User: How does a small helical binder grip a target whose site is a long, greasy stretch of helices edged with charged side chains? The target is a DUF3958 family protein from Enterococcus, possibly just one domain of it.

Target: MTDKFDRIVRERQEISDQIFECEKAQRDLENFEERIDNIFRKNQNLFFEMESLYSVGELNYMSADLTLELNRGRQQVFNAIENQNEEIKNNRYSLEDKESELYYEQMRLSEEDS

Starting minibinder: LEELALFVLAKVIGKIAKYLGLTDEEILEIAEEAEEEEDDDEDDPERLMSIIFELIEKIKKEK

Co-folded model of the target and the binder:
């Protein structure tokens, strides 16, 4: 086996490990998104319950104000999640392209030896 | 990302506390009650949600 062949095999393993880390990061982000979505839904349900139990003017303004604040924050968090998901996806595509290139180079070197 | 979620939930808590007219000491007391369930020093979104729940329950009892 040549030094070049050994280097390619090592690089493929390193890229495979990095792809695994990307997959883990995607799962962690999905779990985080689910946690935060549950919390925002519970908040919204609390504010709706409060609004429906009280028709006093100040409580109506309070419920609307809290809902606006929650909705602004919810949008900010989900935008940040989406941006991070896109970054992970792009990194994974790049690594998969590199792995494919190394696979074909390894196959080419195997043909030369035969 | 957790820090952004904490910031959002902290703003909600501040608005509720303002409507209740709570002092900083009263807010701390409610936060300490929410702490007793799990970890004592860790800020996380679920802990802030517990504080929000307690504050809304307090509003429901007053009016």
């Amino acid at each position: 086996m040549t030094d070049k062949f050994d280097r390619i095999v090592r690089e493929r393993q390193e890229i495979s490990d990095q792809i695994f880390e990307c997959e883990k990061a995607q799962r962690d982000l999905e779990n985080f998104e689910e946690r935060i979505d549950n919390i925002f839904r519970k908040n919204q349900n609390l504010f709706f319950e409060m609004e429906s139990l009280y028709s006093v003017g100040e409580l109506n303004y309070m419920s609307a104000d809290l809902t606006l604040e929650l909705n602004r924050g919810r949008q900010q968090v989900f935008n940040a999640i989406e941006n991070q998901n896109e970054e992970i996806k792009n990194n994974r595509y790049s690594l998969e392209d590199k792995e494919s290139e190394l696979y074909y180079e390894q196959m080419r070197l195997s043909e030369e030896d035969s | 990302l957790e820090e952004l979620a904490l910031f959002v939930l902290a703003k909600v808590i501040g608005k509720i506390a303002k409507y209740l007219g709570l002092t900083d000491e009263e807010i701390l007391e409610i936060a300490e009650e929410a702490e007793e369930e799990e970890d004592d020093d860790e800020d996380d979104p679920e802990r802030l949600m517990s504080i929000i729940f307690e504050l809304i329950e307090k509003i429901k009892k007053e009016k």

Expert: It has to cover the nonpolar surface while accommodating the polar groups alongside. Its first and third helices face the site. All structures and outcomes here are computed predictions, not measurements. Each trial is compared with the baseline, the best design so far.

User: Give me a call on I16Y with P45F: keep, cut, or indifferent?

Expert: Cut; predicted binding worsens. Tyr16, on the first helix, adds the target's Met50 to its Leu66 contact. Phe45, on the third, spreads from the target's Ile36 to Phe32, Arg35 and Ile39. However, the binder's Glu46 loses its salt bridge to the target's Arg35. The bulky rings may disturb their neighbors.

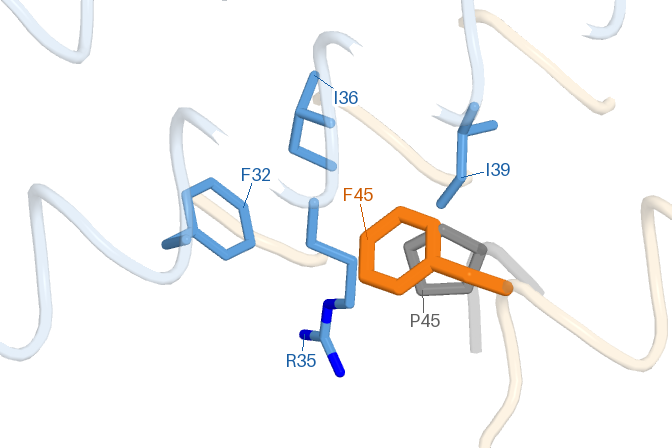
P45F beside target Phe32, Arg35, Ile36 and Ile39, with the old side chain gray, the new one orange and target residues blue. These views use one predicted model apiece and draw its polar contacts as dashes; the description keeps to bonds found in a majority of the models.

User: What's the binding verdict on A5V, M49Q and K63N?

Expert: Favorable: stronger predicted binding, so this becomes the baseline. Alanine at position 5 only grazed the target, whereas valine settles against its Phe32, Ile36 and Val77. Gln49 trades methionine's broad contact for a hydrogen bond to the target's Asn43, a natural pairing of amides. Terminal Asn63 keeps the target's Tyr54 and adds Leu59. No mutation can be credited alone.

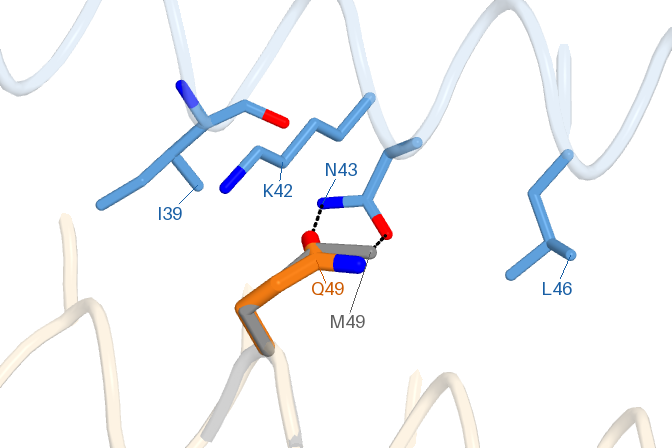
M49Q beside target Ile39, Lys42, Asn43 and Leu46.

User: Verdict on L1V, I52V and K60P?

Expert: Strongly detrimental in the prediction. At the binder's tip, Val1 no longer reaches the target's Gln84, and Val52 largely withdraws from the target's Asn43 and Phe47. Pro60 gives up lysine's salt bridge to the target's Glu49. Proline also lacks a backbone amide hydrogen, so it may distort the third helix's end.

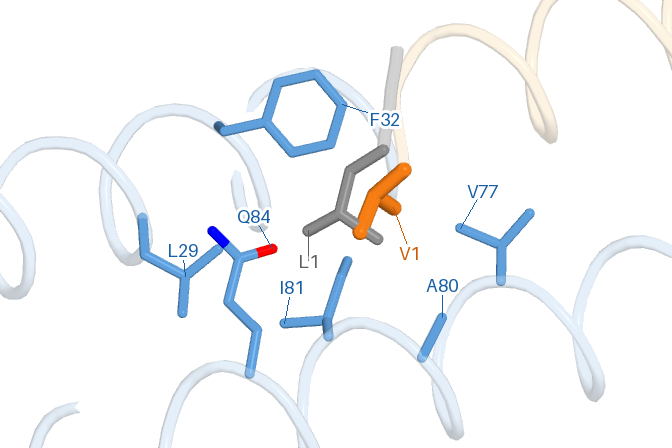
L1V beside target Leu29, Phe32, Val77, Ala80, Ile81 and Gln84.

User: Do V12F and P45I reduce the binder's affinity for the target?

Expert: No, they raise the predicted affinity, and both join the baseline. Val12, midway along the first helix, touched only the target's Phe47. Phenylalanine also reaches Asn43, Leu66, Glu69 and Leu70, plausibly filling a mostly nonpolar hollow. Ile45 shifts from the target's Ile36 to Arg35 and Ile39, while the binder's Asp43 gains a salt bridge to that arginine.

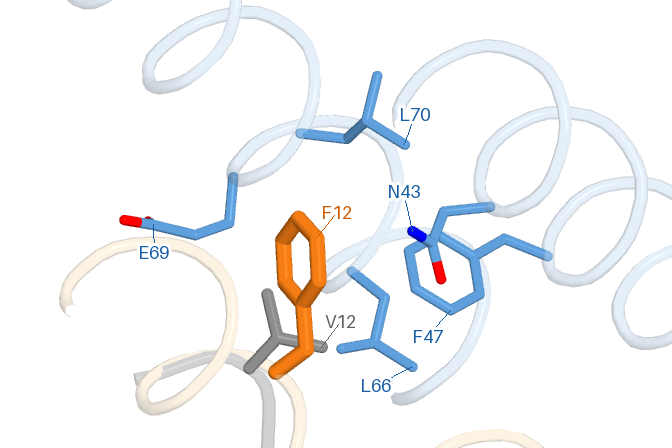
V12F beside target Asn43, Phe47, Leu66, Glu69 and Leu70.

User: Do E46W and K60Y strengthen or weaken the complex?

Expert: Neither, by prediction, so the baseline stands. These third-helix mutations remove salt bridges to the target's Arg35 and Glu49, respectively. Trp46 hardly engages, but Tyr60 lies against the target's Leu53 and Tyr54. Perhaps that compensates, or perhaps the bridges contribute little.

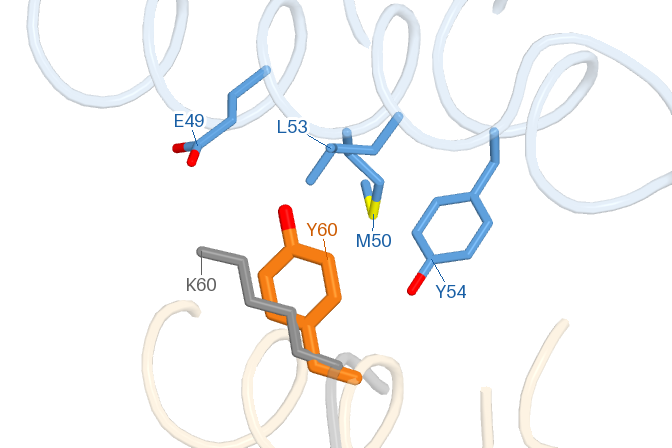
K60Y beside target Glu49, Met50, Leu53 and Tyr54.

User: Keep, cut, or indifferent on I16V with F53L?

Expert: Cut; predicted binding worsens sharply. Val16 still touches the target's Leu66, and the binder's Leu53 still meets the target's Leu46. Both side chains are smaller, though, and the binder's Phe12 loses the target's Asn43 and Leu70. The missing bulk may have helped hold the helices in position.

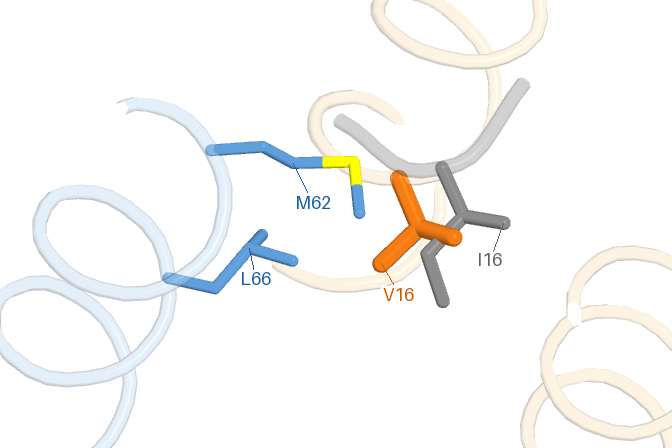
I16V beside target Met62 and Leu66.

User: What's the binding verdict on L1I, Y19H and E46M?

Expert: Unfavorable: weaker predicted binding. Ile1 keeps leucine's partners. His19, late in the first helix, retains the target's Leu59 and Met62 but loses Glu58. Met46 cannot form glutamate's salt bridge to the target's Arg35. Since that bridge vanished without a net penalty in the E46W trial, the smaller ring at 19 or the branching at 1 may matter more.

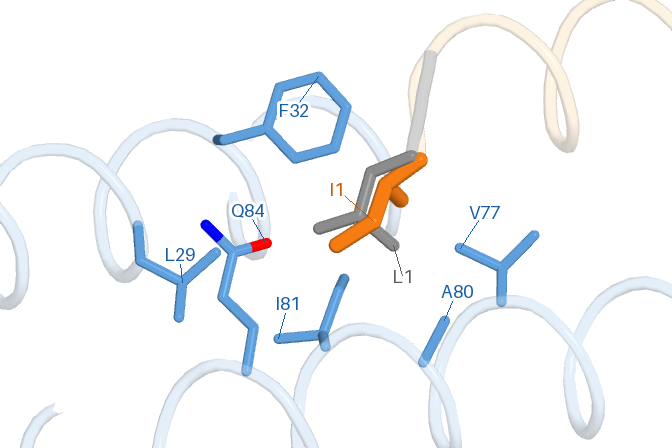
L1I beside target Leu29, Phe32, Val77, Ala80, Ile81 and Gln84.

User: Verdict on I51T, E54L, I56V and I59V?

Expert: Beneficial, as modelled, and this third-helix set carries forward. Positions 51 and 54 have no persistent target contact before or after. Val56 keeps the target's Leu46 and Met50, while Val59 keeps the target's Met50 and Leu59 and adds Met62. Shorter side chains might let the helix sit more snugly, but these small contact changes do not really explain the gain.

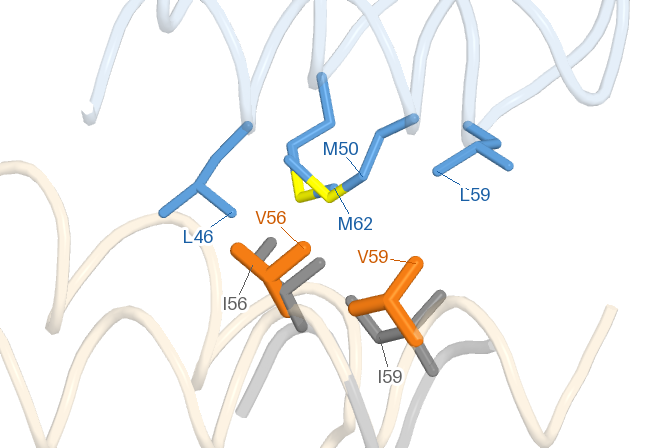
I59V and I56V beside target Leu46, Met50, Leu59 and Met62.

User: Do L4M and E38I reduce affinity?

Expert: No, predicted affinity rises, giving a new baseline. Met4, early in the first helix, keeps the target's Gln76 and Val77 and extends to Ala80, perhaps because an unbranched chain follows the surface better. Loop position 38 has no lasting target contact either way, so any effect is probably indirect. The gain comes despite the binder's Glu46 losing its bridge to the target's Arg35.

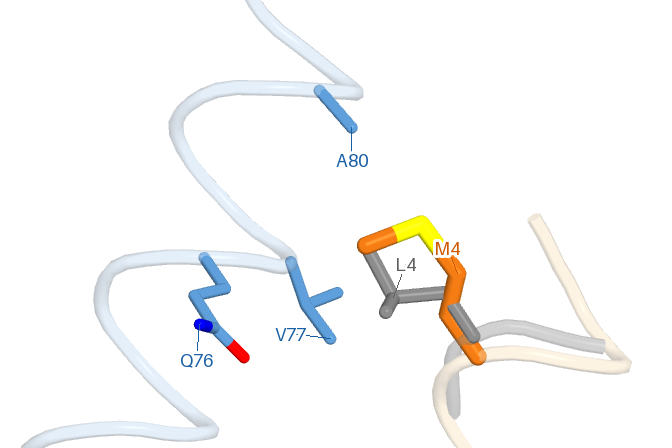
L4M beside target Gln76, Val77 and Ala80.

User: Do I16L and I52V strengthen or weaken the complex?

Expert: They weaken it in the prediction. Leu16 adds the target's Met50 to Met62 and Leu66, while Val52, like isoleucine in this baseline, only brushes the target. The binder's Leu9 loses the target's Ile39. Subtle shape changes may shift the helices, though the contacts give no clear cause.

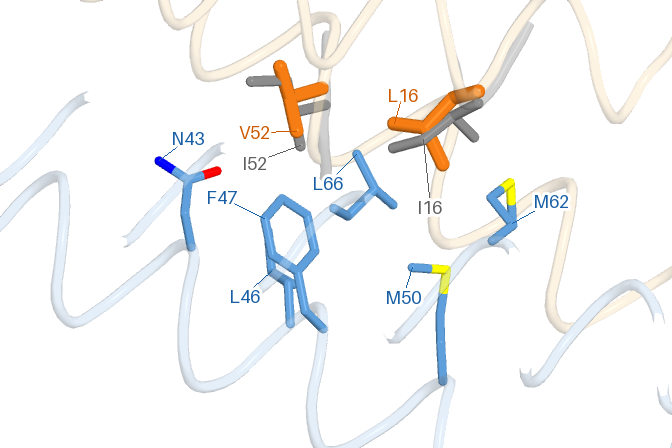
I16L and I52V beside target Asn43, Leu46, Phe47, Met50, Met62 and Leu66.

User: Your call on Y19V with I52R: keep, cut, or indifferent?

Expert: Cut; predicted binding is far worse, and no reliable bound arrangement emerges, so new contacts cannot be read. Tyr19 covered the target's Glu58, Leu59 and Met62, a span valine is unlikely to match. Arg52 may bring a long, charged chain close to the target's greasy Leu46. Either could be responsible.

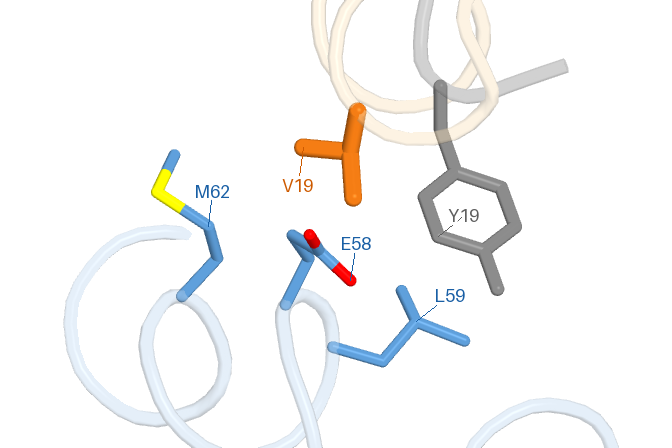
Y19V with target Glu58, Leu59 and Met62.

User: What's the binding verdict on E2T, I30T, S50Q and K61A?

Expert: Indifferent: no real predicted change, and the baseline stays. Position 2 skims the target's Phe32 as either glutamate or threonine. Position 30, on the second helix, and positions 50 and 61, on the third, make no regular target contact, which probably explains the tolerance.

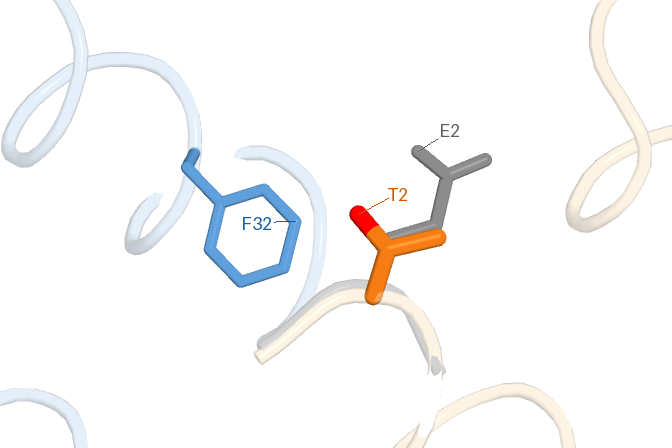
E2T beside target Phe32.

User: Verdict on F12D, I52V and N63K?

Expert: Severely detrimental, as computed. Asp12 keeps the target's Phe47 and Leu66 but loses Asn43, Glu69 and Leu70, and the binder's Val8 and Leu9 lose their contacts too. A carboxylate among nonpolar groups is costly to strip of water, making it the likeliest cause. Still, other things change: Val52 now meets the target's Phe47, and Lys63 moves from the target's Leu59 to Leu53 and Tyr54.

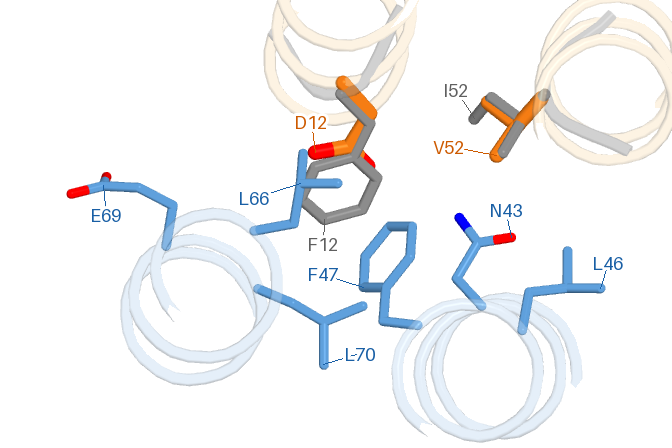
F12D and I52V beside target Asn43, Leu46, Phe47, Leu66, Glu69 and Leu70.

User: Do L9I, I16F, E46K and N63R reduce affinity?

Expert: Yes, predicted affinity falls steeply. Ile9 loosens its hold on the target's Ile39, Lys46 loses glutamate's faint contact there, and Arg63 swaps the target's Leu59 for Tyr54. Phe16 adds the target's Phe47 and Met50, yet the binder's Phe12 and Tyr19 both lose partners. The extra ring may displace them.

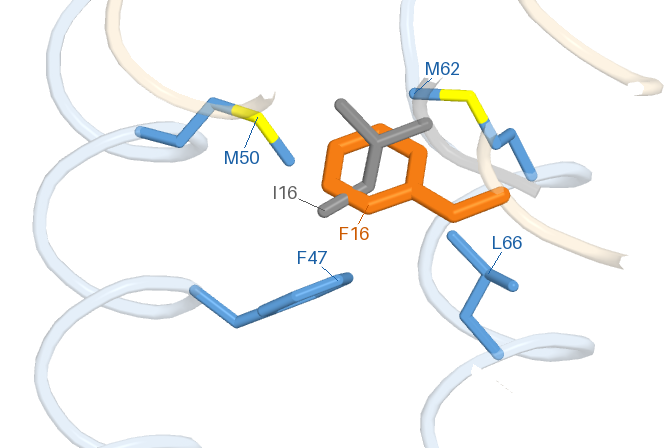
I16F beside target Phe47, Met50, Met62 and Leu66.

User: Do L1Q, K15A and I52L strengthen or weaken the complex?

Expert: They are predicted to weaken it. Gln1 gains a hydrogen bond to the target's Gln84 but loses Ala80, and Leu52 remains marginal. On the first helix, Ala15 sacrifices lysine's salt bridge to the target's Asp65 and most of its contact with Leu66 and Glu69. Lysine likely suits this spot by offering both a nonpolar stem and a positive tip.

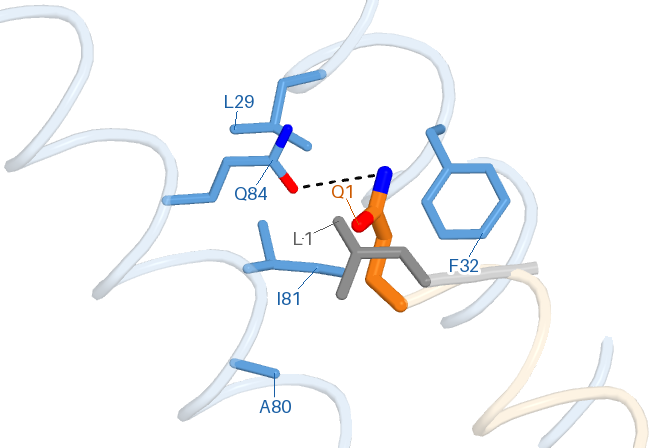
L1Q beside target Leu29, Phe32, Ala80, Ile81 and Gln84.

User: Keep, cut, or indifferent on L1S, L9F, K11R and E46L?

Expert: Cut; modelled binding worsens. Ser1 largely abandons the target's Phe32, Ala80 and Ile81, probably being too small and polar to cover them. Phe9 adds the target's Phe40 to Ile39, Arg11 preserves the salt bridge to the target's Glu69, and Leu46 on the binder stays peripheral. The binder's Phe12, Ile16 and Ile45 each lose a partner, so the cost may be shared.

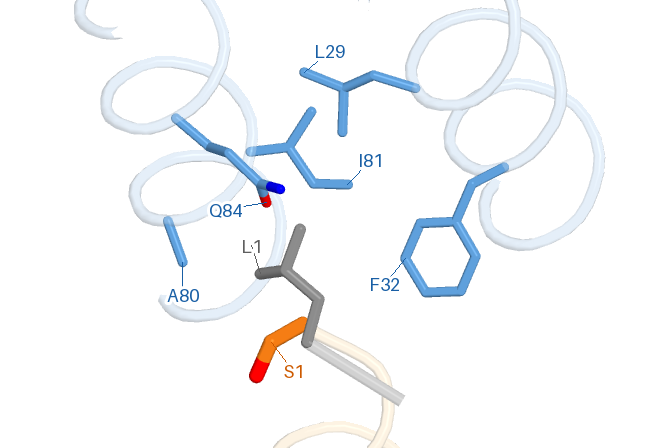
L1S beside target Leu29, Phe32, Ala80, Ile81 and Gln84.

User: Which design is best overall?

Expert: The baseline reached with L4M and E38I. It also carries A5V, V12F, P45I, M49Q, I51T, E54L, I56V, I59V and K63N. Its predicted binding is far better than the start's, with a confidently modelled interface.

Final design: LEEMVLFVLAKFIGKIAKYLGLTDEEILEIAEEAEEEIDDDEDDIERLQSTIFLLVEKVKKEN

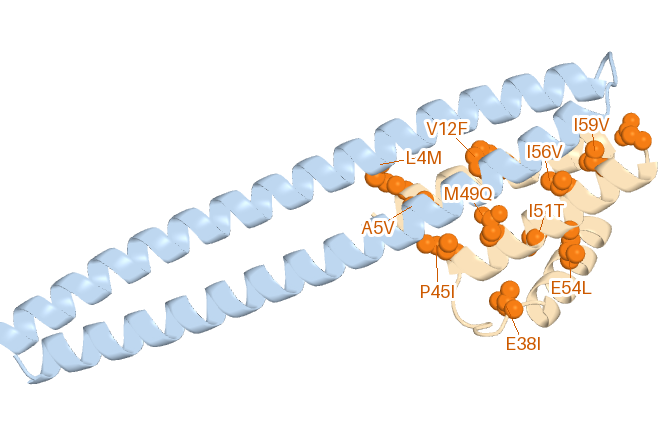
The whole final complex, with the target pale blue, the binder pale orange and side chains that differ from the start as orange spheres.

User: What does this target want from a binder?

Expert: The predictions favor a well-fitted nonpolar stripe along the first helix, though mutations came in groups, so individual preferences are inferences. The binder's Leu1, Met4, Val5, Val8 and Leu9 cover the target from Phe32 and Ile81 to Ile39 and Phe40. An aromatic ring at 12 sits among the target's Phe47, Leu66 and Leu70, followed by Ile16 and Tyr19 near the target's Met62. Positive side chains at 11 and 15 pair with the target's Glu69 and Asp65.

On the third helix, the predictions favor isoleucine at 45 against the target's Ile39, glutamine at 49 bonding to the target's Asn43, phenylalanine at 53 against the target's Leu46, and compact valines at 56 and 59 near the target's Met50.

They argue against charge at 12 or 52, proline at 60, and shrinking 15, 19 or 53. Every trial replacing Leu1, Ile16 or Ile52 fares worse, even when it adds contacts, so the predictions seem to favor matching shape over simply touching more of the target.